Student: How can a binder cover exposed hydrophobic side chains while also satisfying the lysines and backbone groups around them? That is the problem at this site on a VRR-NUC domain from Eubacteriales.

The target: MAKTPEGKFQEQVIKYLKSLNNCWYVKIWGGGFMKSGIPDILCCIGGKFIAVELKAEGGKPSALQEYNIEKINKCGGLGYILYPNQFEQFKKEIESYDS

The starting 94-residue minibinder: MIKVRLKIKRNEDLMKFGMEVFAAIQQEDYYDAEKYSDEEIKLIFKIAGKLGTAIIKNGKGSDAAEAADDVEIEVELSPDEVKILARIMRRIQQ

Computed backbone of the complex, before any changes:
């Protein structure tokens, strides 16, 4: 199966998360009746709950994805809607939790 | 703080835990998720962080979601966190 641009970006993000010392992650796949709007990756880095919704260039998050990410940020987690051009800044922020 | 010992089937339990977290956030529940307040959601995130840290300490790095092996962990939880974890585990095991 050919990889989509979002799938290629997901592979890059996963490879980066695997390189961290204090990161645990799970990929979310939502076939069938899985609850919609769940971010693509859930992770814990240095004790911080982090959720990442990945978008290829030009992709748009759904209203439910935005609500979930906003609620996570409000309640003490870190929620991201992450585009490729934000990946370097994301890495800088995440590294502060990996120490 | 209360020491709690857990045996985690990594992919299965972590996926179910994640789904319960989002059921709580979205206030949708097939059973009784509307009982989670914003303060309880904050505690769920603290529990998630403690579980993740303990999973890492037990000899697995970043690939926990891809590993098939069970892991046994010990976490220290407040009484309120214990109550919330028990609610989540009961729902996962239905």
């Amino acid at each position: 199966m050919a990889k989509t641009p979002e799938g290629k970006f997901q592979e890059q993000v996963i490879k980066y998360l695997k390189s961290l010392n204090n990161c645990w992650y799970v990929k979310i796949w939502g076939g069938g009746f899985m609850k919609s709007g769940i971010p693509d990756i859930l992770c814990c880095i240095g004790g911080k709950f982090i959720a990442v919704e990945l978008k290829a260039e030009g992709g748009k998050p759904s209203a439910l994805q935005e609500y979930n990410i906003e609620k996570i940020n409000k309640c003490g987690g870190l929620g991201y809607i992450l585009y490729p051009n934000q990946f370097e800044q994301f890495k800088k922020e995440i590294e502060s939790y990996d120490s | 703080m209360i020491k709690v010992r857990l045996k985690i089937k990594r992919n299965e339990d972590l996926m179910k835990f994640g789904m319960e977290v989002f059921a709580a956030i979205q206030q949708e529940d097939y059973y009784d998720a509307e009982k989670y307040s914003d303060e309880e959601i904050k505690l769920i995130f603290k529990i998630a962080g403690k579980l993740g840290t303990a999973i890492i300490k037990n000899g697995k790095g970043s690939d926990a979601a891809e590993a098939a092996d069970d892991v046994e962990i010990e976490v220290e939880l407040s009484p309120d966190e214990v109550k919330i974890l028990a609610r989540i585990m009961r729902r996962i095991q239905q």

Tutor: Every structure and binding outcome here is computed, not measured. Each mutant builds on the working design, the best so far.

Student: What does D38A+A65G do?

Tutor: Predicted binding is greatly reduced. In binder helix 2, A38 loses the salt bridge to target K71 and contact with C75. In the binder's loop, G65 gives up a backbone hydrogen bond to target Y25 and contact with V26. Either loss could matter.

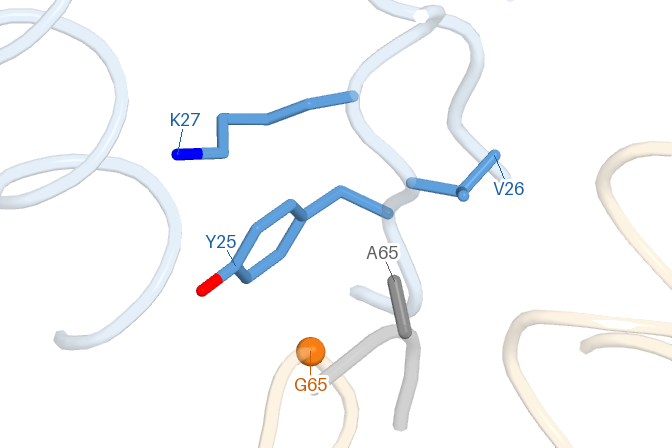
A65G beside target Y25 and V26, with the old side chain gray, the new orange and target residues blue. These views use one predicted model apiece and draw its polar contacts as dashes; the description keeps to bonds found in a majority of the models.

Student: And M15Y+F45R?

Tutor: It is a far poorer predicted binder. Originally, M15 in helix 1 touches target I28, and F45 in helix 2 lies against target F49, I72 and C75. The mutant cannot be placed reliably; a charge in that hydrophobic patch is one possible cause.

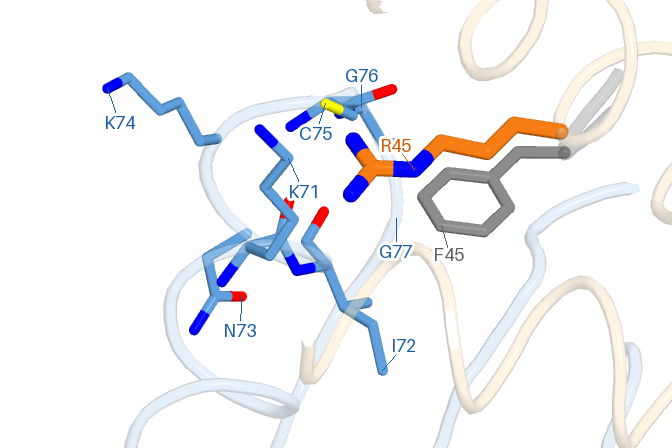
F45R overlaid on the earlier pose, near target I72 and C75.

Student: What about Q26K+G52R?

Tutor: It underperforms badly in silico. Binder Q26 hydrogen-bonds to target N68 and the S36 backbone, while G52 grazes target W24 and C44. The mutant's placement is uncertain, but lysine cannot accept hydrogen bonds as glutamine does, and arginine may not fit.

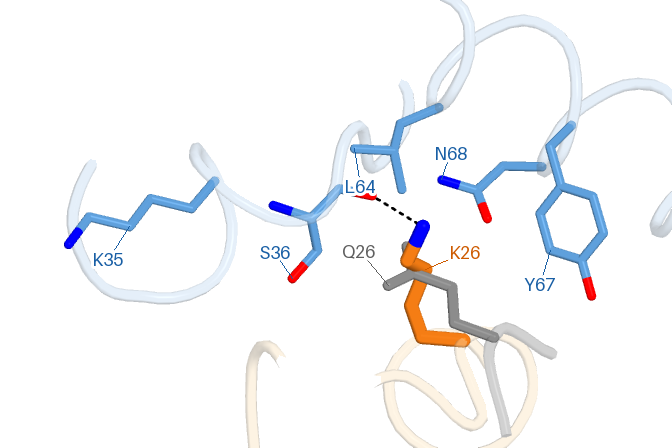
Q26K near target S36 and N68.

Student: How does I55A+S62K fare?

Tutor: Predicted binding is improved, and this becomes the working design. Binder A55 still touches target W24. In the loop, K62 keeps serine's hydrogen bond to the target K18 backbone and adds others to the L20 and Y25 backbones. That anchoring plausibly helps, though A55 may contribute.

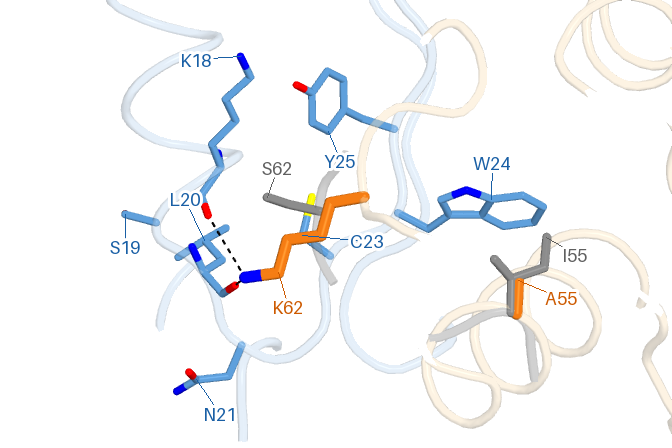
I55A+S62K with target K18, L20, W24 and Y25.

Student: What happens with Q26Y+Q27Y?

Tutor: The pair is computed to be unfavorable. Y26 retains contact with target L64 but loses glutamine's hydrogen bonds, and position 27 stays marginal. Binder E28's salt bridge to target K35 also goes. Aromatic bulk seems a poor replacement for these polar links.

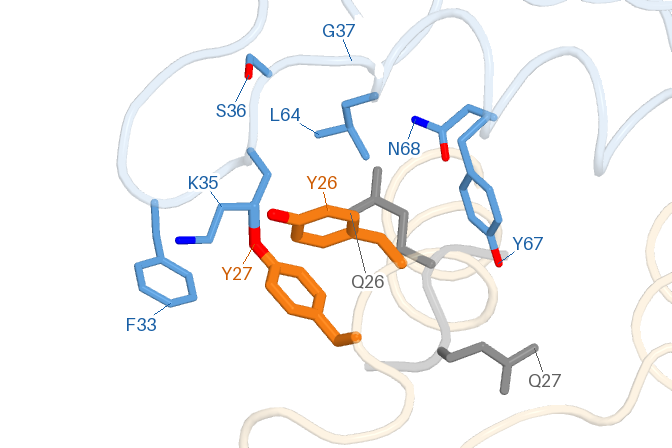
Q26Y+Q27Y near target K35, S36, L64 and N68.

Student: And F22Y+A64L?

Tutor: It is a poorer predicted binder. In helix 1, Y22 keeps phenylalanine's contacts with target I38, P39, L42, N68 and I72, though its hydroxyl may suit this largely nonpolar pocket less well. Binder L64 loses alanine's contact with target W24, another possible cause.

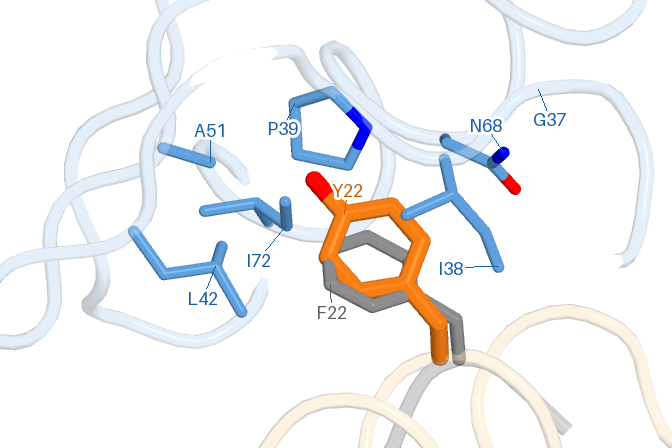
F22Y among target I38, P39, L42 and I72.

Student: What comes of G18V+D63N?

Tutor: It outperforms the working design in silico and replaces it. In helix 1, glycine hardly reaches target L42, whereas V18 rests against both I38 and L42. Binder N63 preserves aspartate's hydrogen bond to target Y25. Filling hydrophobic space is a plausible explanation, but neither substitution is tested alone.

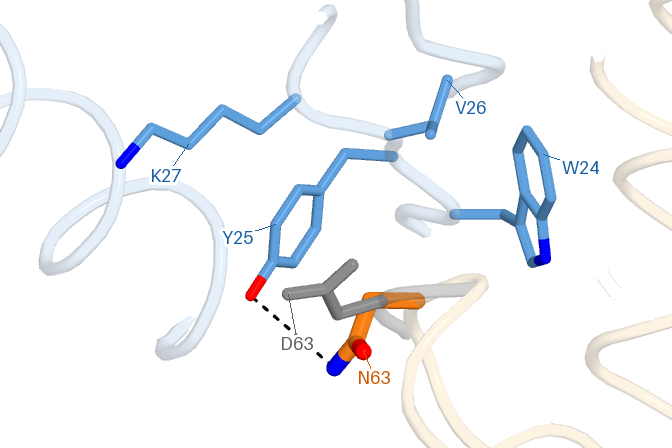
D63N beside target Y25.

Student: How about F22Y+I25V?

Tutor: Predicted binding is reduced. Y22 keeps target I38 and P39 but loses L42, N68 and I72. Binder V25 retains isoleucine's packing without its backbone hydrogen bond to target Y67. Helix 1 may be less well seated.

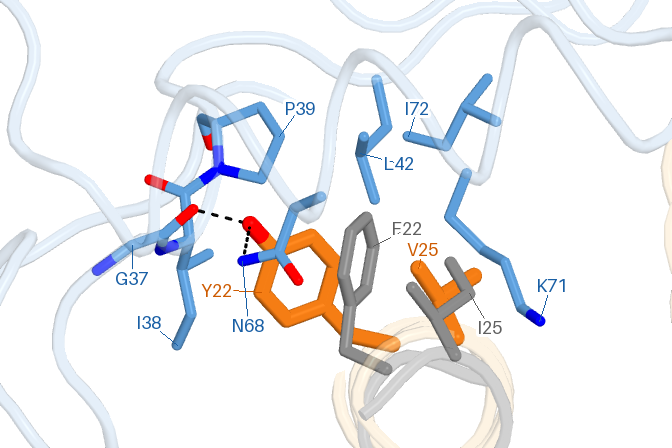
F22Y+I25V with target I38, P39, N68 and I72.

Student: And L14V+A67M?

Tutor: This is computed to be favorable, so both substitutions carry forward. V14 in helix 1 touches target W24 and V26, as leucine does. Loop residue M67 reaches target W24, where alanine has no lasting contact. Fuller coverage of that indole ring may explain the gain.

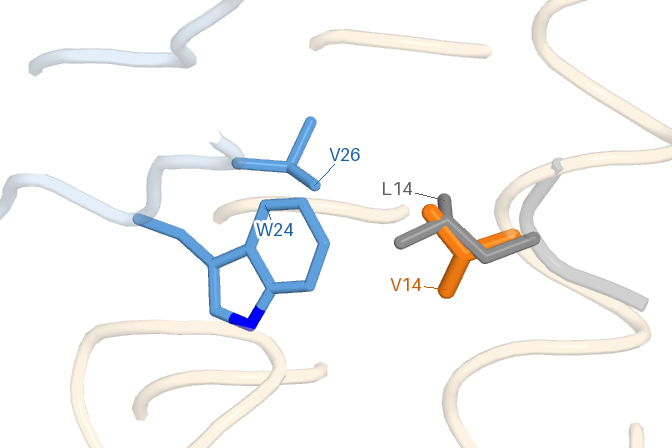
L14V against target W24 and V26.

Student: What does K42R+A65E change?

Tutor: Predicted binding is essentially unchanged, so the working design stays. In helix 2, R42 keeps contact with target C75 and adds a hydrogen bond to the K74 backbone. Binder position 65, by now without a stable partner, reaches target K27 as glutamate. Hydrogen bonds lost from binder T53 and K62 may offset these additions.

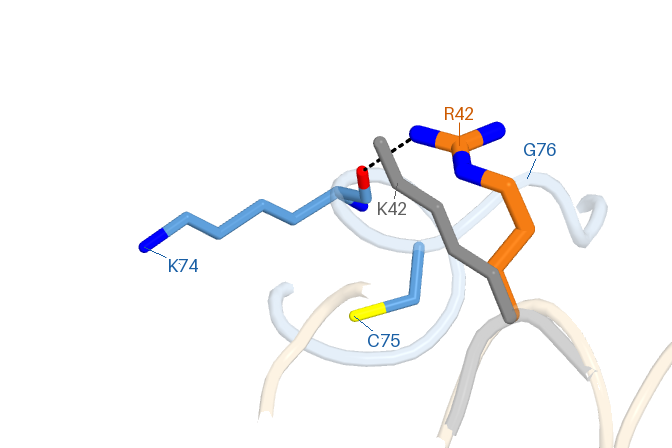
K42R near target K74 and C75.

Student: And K42R+T53R?

Tutor: It performs about equally in silico and is not kept. R42 touches target C75 just as lysine does. Further along helix 2, R53 trades threonine's hydrogen bond to the target G47 backbone for one to G46, apparently an even exchange.

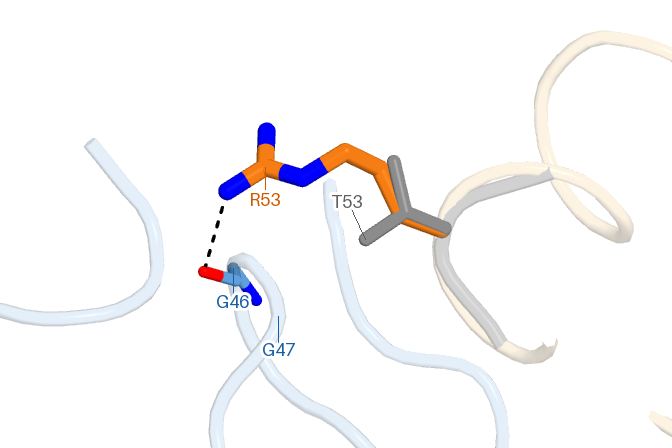
T53R beside target G46 and G47.

Student: What about F22D+K62L?

Tutor: That is computed to be strongly unfavorable. D22 touches target K35 and I38 but abandons the rest of phenylalanine's pocket. Binder L62 keeps the backbone pairing with target Y25 but loses the hydrogen bonds to K18 and L20, presumably because leucine lacks lysine's amino group.

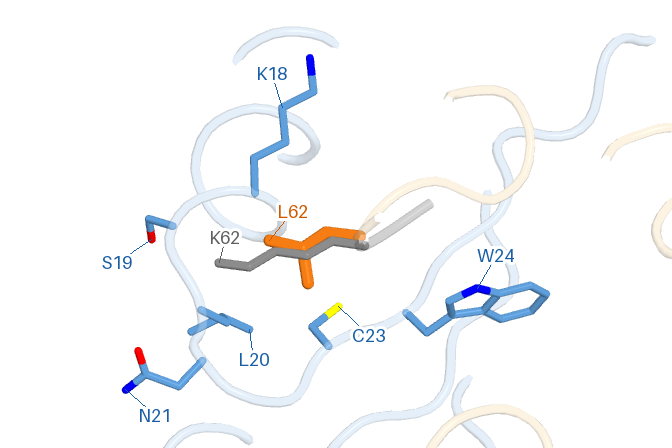
K62L near target K18 and L20.

Student: How does F22H+Q26S do?

Tutor: Predicted binding is sharply reduced. H22 hydrogen-bonds to target S36 but retains only I38 from the old pocket. Binder S26 seems too short to reproduce glutamine's bonds to target S36 and N68.

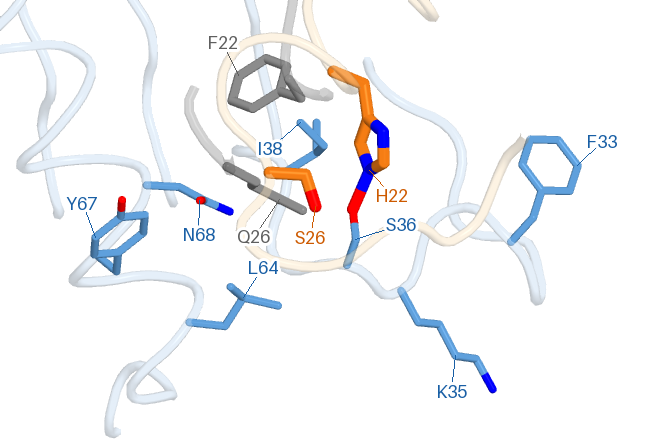
F22H+Q26S with target S36, I38 and N68.

Student: And E28F+G52E?

Tutor: It is a much poorer predicted binder, with no dependable bound arrangement. F28 cannot form glutamate's salt bridge to target K35. E52 introduces bulk and charge where helix 2 skims target W24 and C44, possibly crowding them.

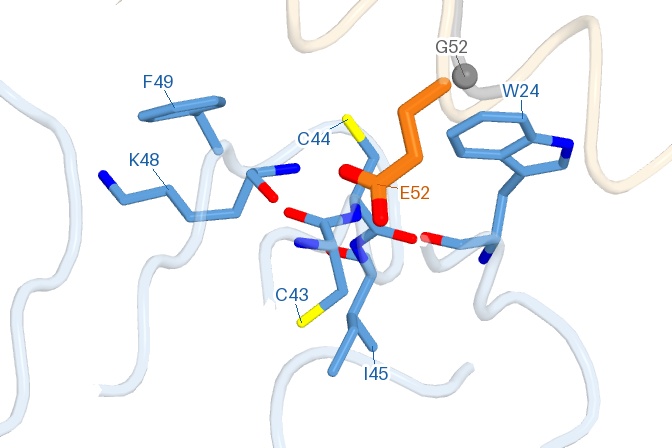
G52E overlaid on the earlier pose, near target W24, C44 and F49.

Student: What is the effect of F22E+I25V?

Tutor: It underperforms by a wide margin in silico. E22 touches target I38 and L42 but loses P39, N68 and I72, and V25 again lacks the bond to target Y67. Stripping water from a carboxylate in this pocket is probably costly.

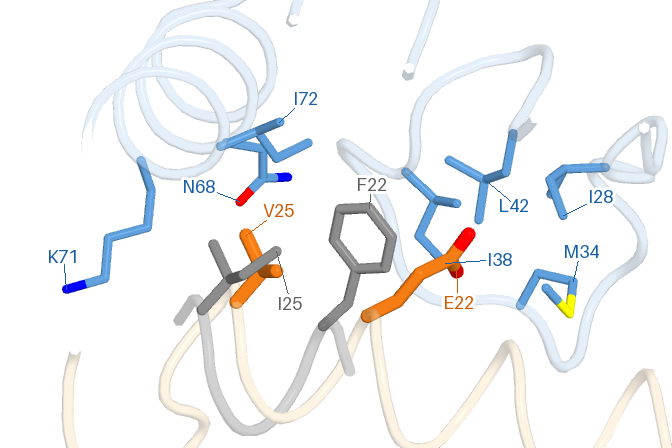
F22E+I25V among target I38, L42, N68 and I72.

Student: And V21M+N63Q?

Tutor: The pair is computed to be roughly neutral and is set aside. In helix 1, M21 reaches target F49, which valine does not consistently touch, while Q63 loses asparagine's hydrogen bond to target Y25. Gain and loss may cancel.

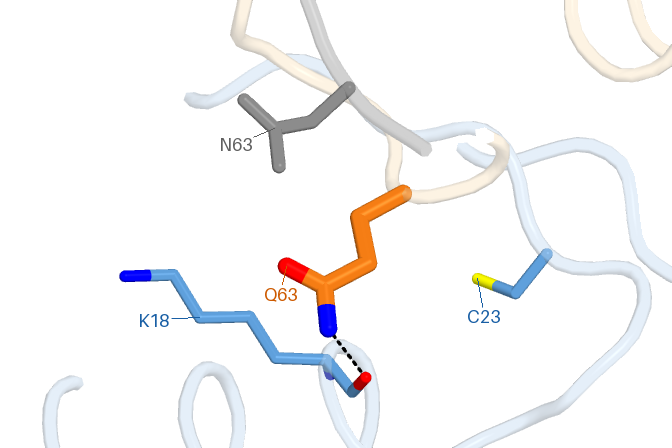
N63Q near target K18 and C23, with the old binder overlaid on the new pose.

Student: Which design is best overall?

Tutor: The one carrying L14V+G18V+I55A+S62K+D63N+A67M, a far better predicted binder than the start, with a confidently modelled interface.

Its sequence: MIKVRLKIKRNEDVMKFVMEVFAAIQQEDYYDAEKYSDEEIKLIFKIAGKLGTAAIKNGKGKNAAEMADDVEIEVELSPDEVKILARIMRRIQQ

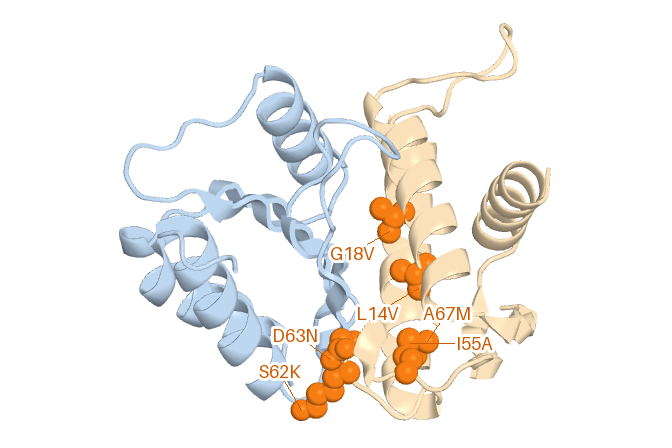
The final complex, target pale blue and binder pale orange, with side chains that differ from the start as orange spheres.

Student: So what does this target want from a binder?

Tutor: The predictions favor broad hydrophobic coverage: binder F22 and V18 against target I38 and L42, binder F45 against target F49 and I72, and binder V14, I56 and M67 around target W24. They also favor polar anchors at the edges: Q26's amide for target S36 and N68, K62 for exposed target backbone, and acidic E28 and D38 for target lysines.

They argue against polar or charged replacements for binder F22, bulky charged residues at G52, and surrendering Q26's hydrogen bonds. Because the substitutions come in pairs, each preference for a single position remains an inference.